# Variants of a minibinder against a MerR family regulator

The target was a MerR family transcriptional regulator from Flavobacteriales.

Target sequence: MEIKYIKISDYCKNTQIERTFISDLQDEGILVLQQVDNEYCIEEDMLEELEKYSRWHYDLGVNLAGIDAMRHMLQRMQQMEREIQSLKNSLRFFDKD

Starting binder sequence: MVERLRELLAALLEVIARIREGPSPERAERLRRAIERAERLLGDPDADDPDDYIDAMREIFDA

Predicted complex (target, then binder):
Amino acid sequence: MEIKYIKISDYCKNTQIERTFISDLQDEGILVLQQVDNEYCIEEDMLEELEKYSRWHYDLGVNLAGIDAMRHMLQRMQQMEREIQSLKNSLRFFDKD
Amino acid sequence: MVERLRELLAALLEVIARIREGPSPERAERLRRAIERAERLLGDPDADDPDDYIDAMREIFDA
């Protein structure tokens, strides 16, 4: 199975996202980059996360510490949302038939 | 479960209060309204629908 990678230099050239921002995310452990032939690349799946962090940063003024906190809170919310749906499904299961 | 969601929403508001607002007036206004809705929800002792808390948090994350 092939994973699609995008060069960071190409991505930054075609967007308004600063390379230093991406570098800072990597340094804080928030974003994981791959290095291929002396060029940094990002997996397609991580691009969605980068775009979300970029909206928080550029549009709302959230700094790196805030992004780290907000991503963990989002993950917790999503986990509790899954728990809520699982409980709802269990109640419907007992009522079926 | 509602108590855990109330605690998470309150923690999110604390994080947002400490973070510098963005330069866009339109984004800042959407965030302000999202915060106001969240504060009304937290102040309502009868609010017991978990989905309302999920929706309030998502509105903040997507502002």

All structures and shifts in binding described here were computed, and none was measured.

## Variant 1: F61Y

F61, in binder helix 3, lay against target W56, M70, M73, L74 and M77, and its backbone hydrogen-bonded to W56. For F61Y, the model expected binding to fall far below that of the starting design, which served as the reference. No reliable bound structure emerged. The added hydroxyl was probably costly to bury among these nonpolar side chains.

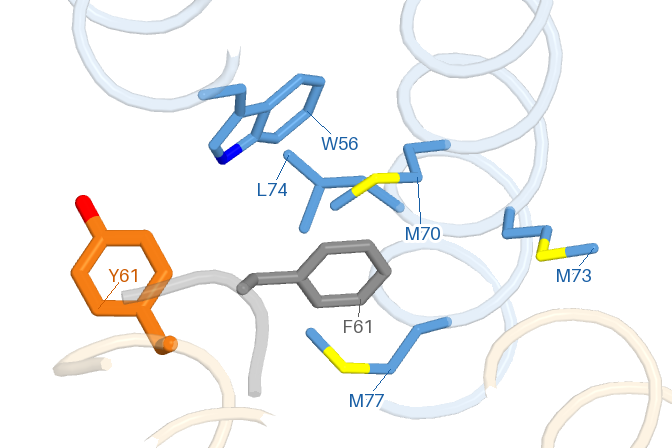
F61Y laid onto the reference pose, with the old side chain gray, the new one orange, and target W56, M70, M73, L74 and M77 blue. Throughout, dashed lines are the polar contacts of just the one model drawn; the text follows the consensus of the predictions, so the two can differ.

## Variant 2: M57Y

Binder M57, a turn earlier in helix 3, rested on target M77. Predicted affinity following M57Y turned out much lower, and the binder could not be placed with confidence. A rigid aromatic ring may not have fitted where the flexible methionine had.

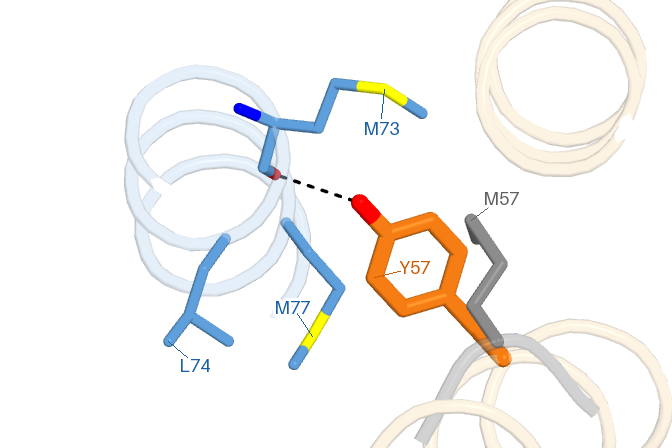
M57Y beside target M73, L74 and M77.

## Variant 3: L12M

L12, in binder helix 1, touched target M70 and M73. By the prediction, L12M probably left the binder holding the target far less tightly. Its new contacts were unresolved. Methionine is also hydrophobic, so the loss suggested that leucine's branched shape mattered.

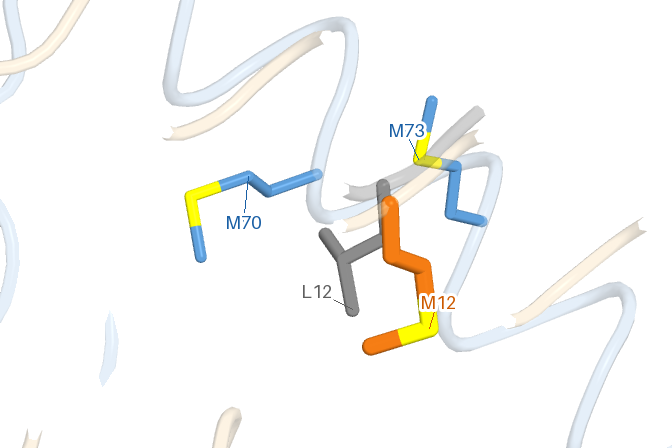
L12M beside target M70 and M73.

## Variant 4: F61L

This change removed the binder ring that sat among target W56, M70, M73, L74 and M77. F61L seemed to diminish predicted affinity sharply, leaving no dependable pose. Leucine probably filled too little of the site. Together with F61Y, this pointed to a need for a large and wholly nonpolar side chain.

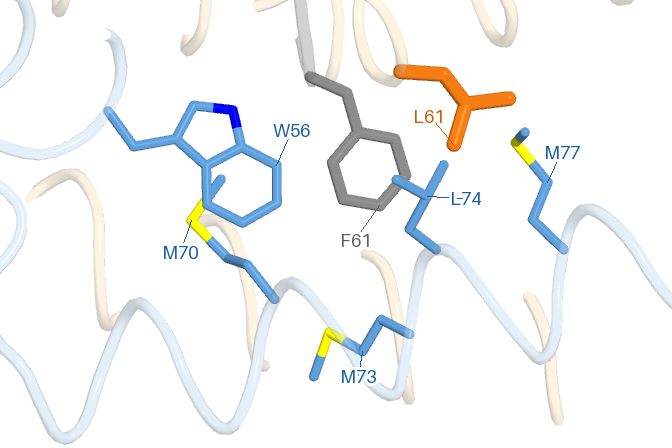
F61L laid onto the reference pose, with target W56, M70, M73, L74 and M77.

## Variant 5: L12F

Phenylalanine replaced the binder leucine that contacted target M70 and M73. When L12F was modeled, the complex was strongly destabilized, and its geometry became uncertain. As with L12M, hydrophobic character alone appeared insufficient, and the ring may have crowded the target helix.

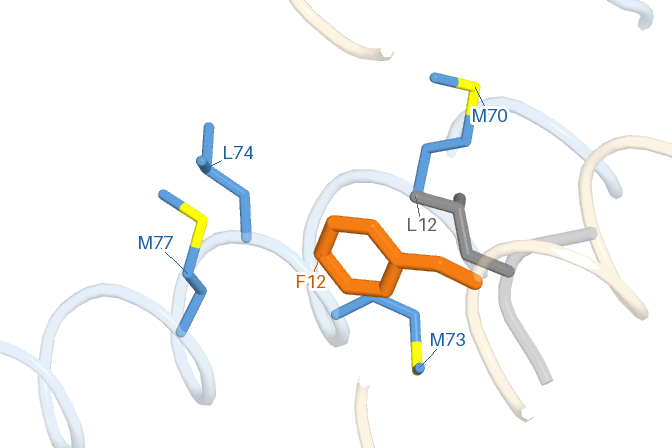
L12F with target M70, M73, L74 and M77.

## Variant 6: R4L, L12I and R27K

Binder R4 lay against target M80 and formed a salt bridge with E83. Binder L12 touched target M70 and M73, while binder loop residue R27 paired with target D59. For R4L, L12I and R27K together, the model expected binding to fall steeply, and it gave no trustworthy pose. The sensitivity of position 12 made L12I a suspect, but the changes were not separated.

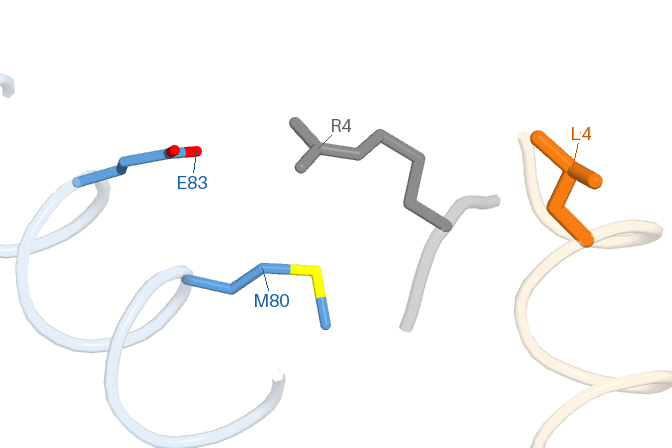
R4L laid onto the reference pose, with target M80 and E83.

## Variant 7: L8Y, I16F and I19L

Along binder helix 1, L8 contacted target M73, R76 and M77, I16 contacted target M70, and I19 contacted target V62 and G66. Computed affinity following L8Y, I16F and I19L turned out lower, with no clear binding mode. The two added rings may have overfilled this face of the helix, although no single change could be blamed.

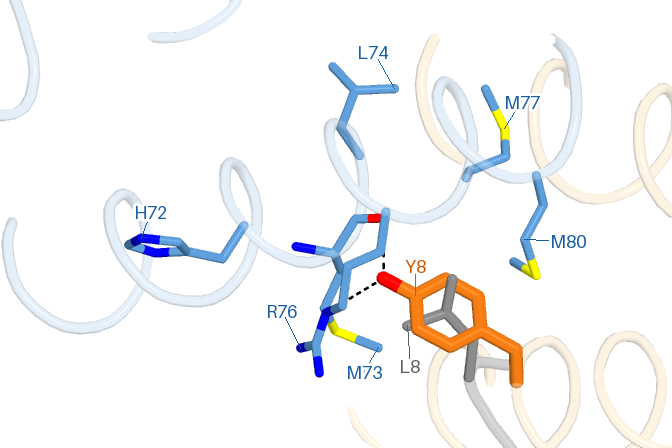
L8Y with target H72, M73, L74, R76, M77 and M80.

## Variant 8: E21I, P23L and F61Y

In the binder loop, E21 only grazed target L60 and G61, and P23 had no lasting contact. Binder F61 occupied the site between target W56 and the methionines. E21I, P23L and F61Y probably left the modeled binder much less tightly bound. Its position was unresolved. F61Y alone had caused a large loss, so little could be learned about the loop changes.

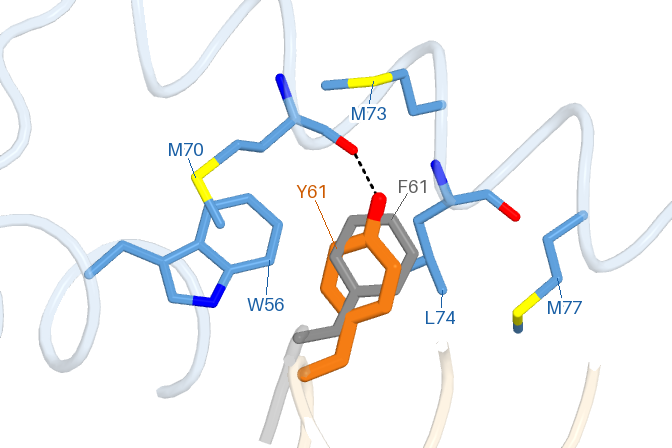
F61Y with target W56, M70, M73, L74 and M77.

## Variant 9: P50V

Binder P50, early in helix 3, rested on target I84. P50V seemed to diminish predicted affinity, and no convincing complex was obtained. Proline often suits the first turn of a helix, so valine may have cost backbone organization even though it remained nonpolar.

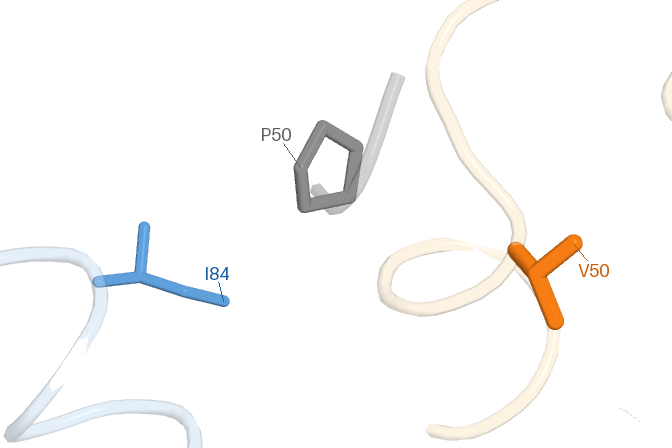
P50V laid onto the reference pose, with target I84.

## Variant 10: L8I

Binder L8, which lay against target M73, R76 and M77, was exchanged for its isomer. When L8I was modeled, the complex was destabilized and its contacts could not be assigned. Branching closer to the backbone may have fitted less well in this version of the binder.

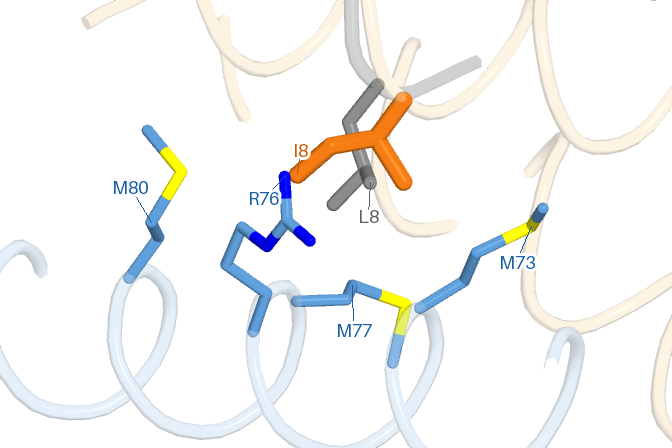
L8I with target M73, R76, M77 and M80.

## Variant 11: E26D

Binder loop residue E26 made no persistent contact with the target. For E26D, the model expected binding to hold about level. The aspartate found no partner either, so shortening this side chain while keeping its charge apparently mattered little. The starting design was still the reference.

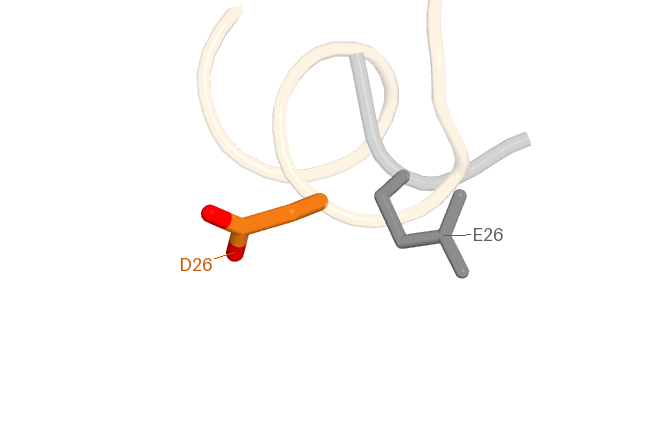
E26D, with no target residue near enough to draw.

## Variant 12: R4E

R4E reversed the charge of the binder residue that touched target M80 and formed a salt bridge with target E83. Predicted affinity following the change turned out higher, and this variant became the reference. E4 kept the M80 contact and paired with target R76 instead. Target charges of both signs lay within reach, and the R76 pairing was perhaps the more favorable here.

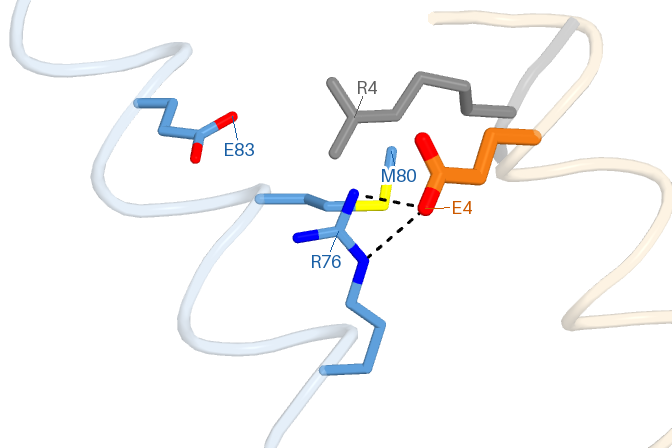
R4E with target R76, M80 and E83.

## Variant 13: R27H

Binder R27 lay against target D59 and formed a salt bridge with it. According to the model, R27H probably left the binder gripping the target more tightly, and it joined R4E in the reference. H27 stayed against D59 without the salt bridge. The contacts did not explain the gain, though a compact side chain may have suited the loop better.

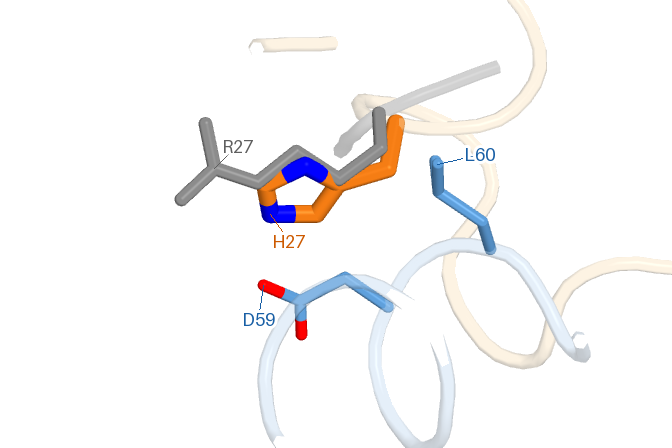
R27H with target D59 and L60.

## Variant 14: L8I

L8I was made again, now in a binder carrying E4 and H27, where L8 still touched target M73, R76 and M77. It seemed to leave predicted affinity roughly intact and was not kept. I8 retained target M73 and R76 but lost M77, while binder A11 gained contact with M73. That may have compensated. Set beside variant 10, the result suggested that the cost of a change depended on the surrounding sequence.

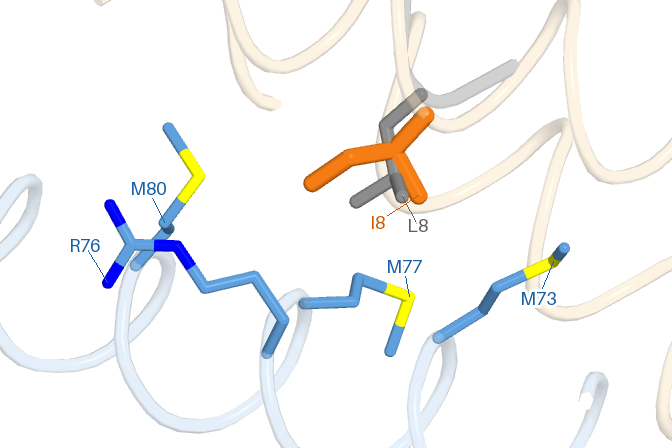
L8I beside target M73, R76, M77 and M80.

## Variant 15: L5W, P23Y and M57L

In the reference, binder L5, P23 and M57 rested on target M80, L60 and M77, respectively. When L5W, P23Y and M57L were modeled, the complex was destabilized, and the reference stood.

W5 spread across target M77, M80 and I84. L57 kept its contact with M77, which binder R58 now also touched. However, Y23 only brushed target D59, L60 and G61, and binder E4 lost its contact with target M80. The tryptophan may have gained surface at its neighbor's expense, but the effects of the three changes could not be separated.

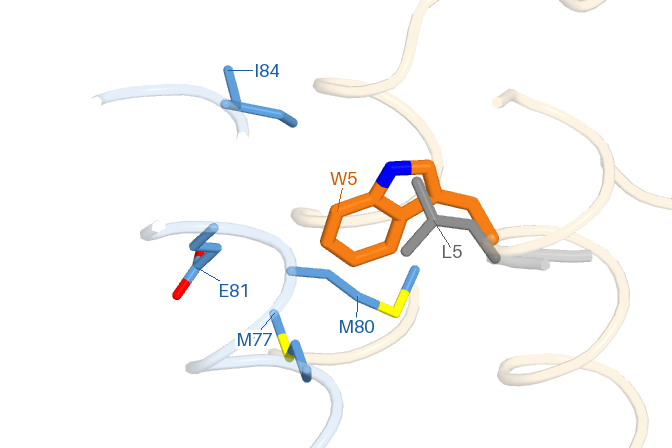
L5W with target M77, M80, E81 and I84.

## Variant 16: E4R, I19H and D51M

Binder E4 paired with target R76 and touched M80, binder I19 lay against target G61 and V62, and binder D51 formed a salt bridge with target K88. For E4R, I19H and D51M, the model expected binding to rise. All three were carried into the new reference.

R4 returned to target E83 while keeping M80. H19 hydrogen-bonded to target N63 through both backbone and side chain, and settled against N63, A65 and G66. M51 traded the salt bridge for nonpolar contact with target I84, and binder V15 gained target G66. Histidine plausibly suited the polar groups of the target loop, and methionine the hydrophobic I84. Since E4R undid an earlier gain, those two changes were the likelier contributors, but neither was tested alone.

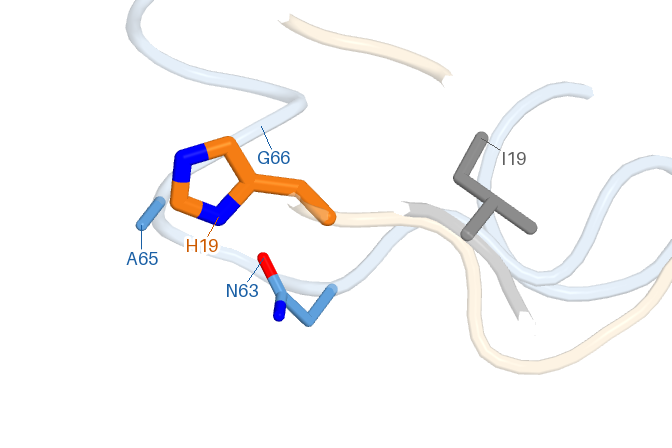
I19H with target N63, A65 and G66, the old binder laid onto the new pose.

## Variant 17: M57N

M57N put a short polar side chain where binder M57 had rested on target M77. Computed affinity following the change turned out far lower, with no reliable placement of the binder. Asparagine probably lost the nonpolar contact and brought an amide into greasy surroundings. With M57Y, this suggested that both shape and polarity mattered here.

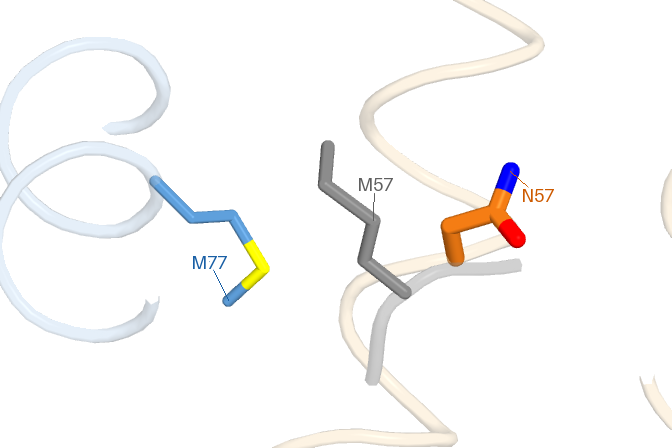
M57N laid onto the reference pose, with target M77.

## Variant 18: R4E, G22S and D62G

Binder R4 touched target M80 and paired with E83, binder G22 skimmed target L60 and G61, and binder D62 had no stable target contact. In the model, R4E, G22S and D62G probably left the binder attached about as tightly as before, so the reference was unchanged.

E4 again paired with target R76 and kept M80. S22 remained marginal, G62 came faintly into contact with target R55, and binder V15 gained target M70. The flat result could have reflected either neutral changes or opposing effects.

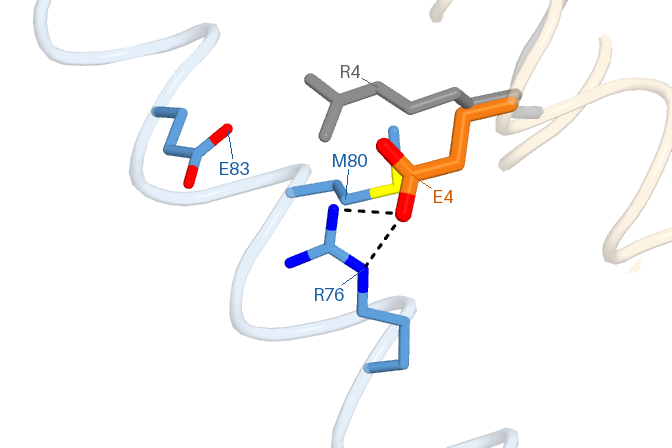
R4E beside target R76, M80 and E83.

## Variant 19: D62G

Binder D62, near the end of helix 3 and without a steady target partner, was changed alone. D62G seemed to diminish predicted affinity and was not kept. G62 only grazed target R55. Farther away, binder E21 gained contact with target N63, while binder S24 lost a hydrogen bond to the backbone of target D59.

Glycine may have loosened the helix next to binder F61. If that cost also applied in variant 18, R4E or G22S had offset it, which would fit the earlier gain from R4E.

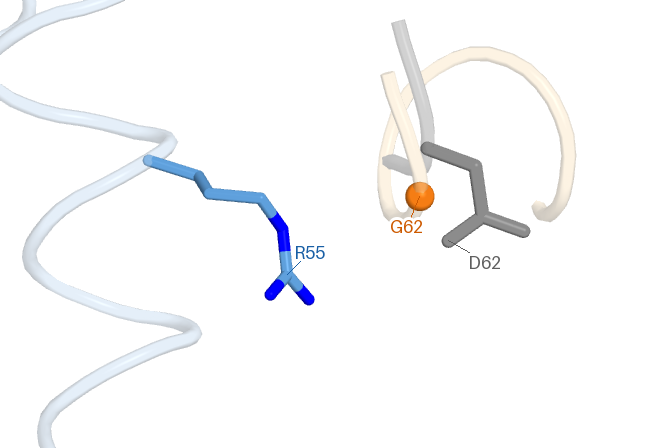
D62G with target R55.

## The final design

The best design was variant 16, which was predicted to bind far better than the start and had a confidently modeled interface. Its net changes were I19H, R27H and D51M, position 4 having returned to arginine.

Final binder sequence: MVERLRELLAALLEVIARHREGPSPEHAERLRRAIERAERLLGDPDADDPMDYIDAMREIFDA

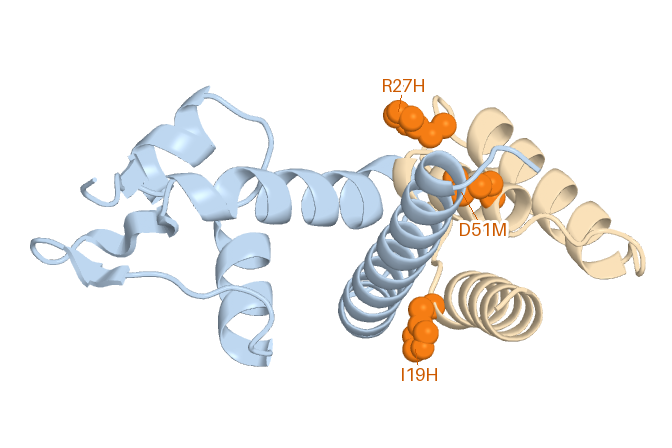
The final complex, with the target pale blue, the binder pale orange, and side chains that differ from the start as orange spheres.

## What the predictions favored

The predictions favored closely fitted nonpolar side chains along the target's methionine-rich helix. Binder F61 sat among target W56, M70, M73, L74 and M77, binder L12 against target M70 and M73, and binder M57 against target M77. Every variant that altered one of these three lost predicted affinity. Binder M1, L5, L8, V15, I16, P50 and I54 extended this hydrophobic surface.

The edges allowed more choice. Binder position 4 could pair with target E83 as arginine or with target R76 as glutamate, and glutamate was favored in the only direct comparison. Histidine was preferred to arginine at binder position 27, beside target D59. The best design also offered a hydrogen-bonding H19 to target N63 and a nonpolar M51 to target I84, though these were supported only as part of a combined change.

The predictions argued against reshaping the core residues, adding polar groups at binder positions 57 or 61, replacing P50 with valine, and placing glycine at position 62. Added bulk brought no evident benefit, as every variant that introduced phenylalanine, tyrosine or tryptophan was expected to bind less well.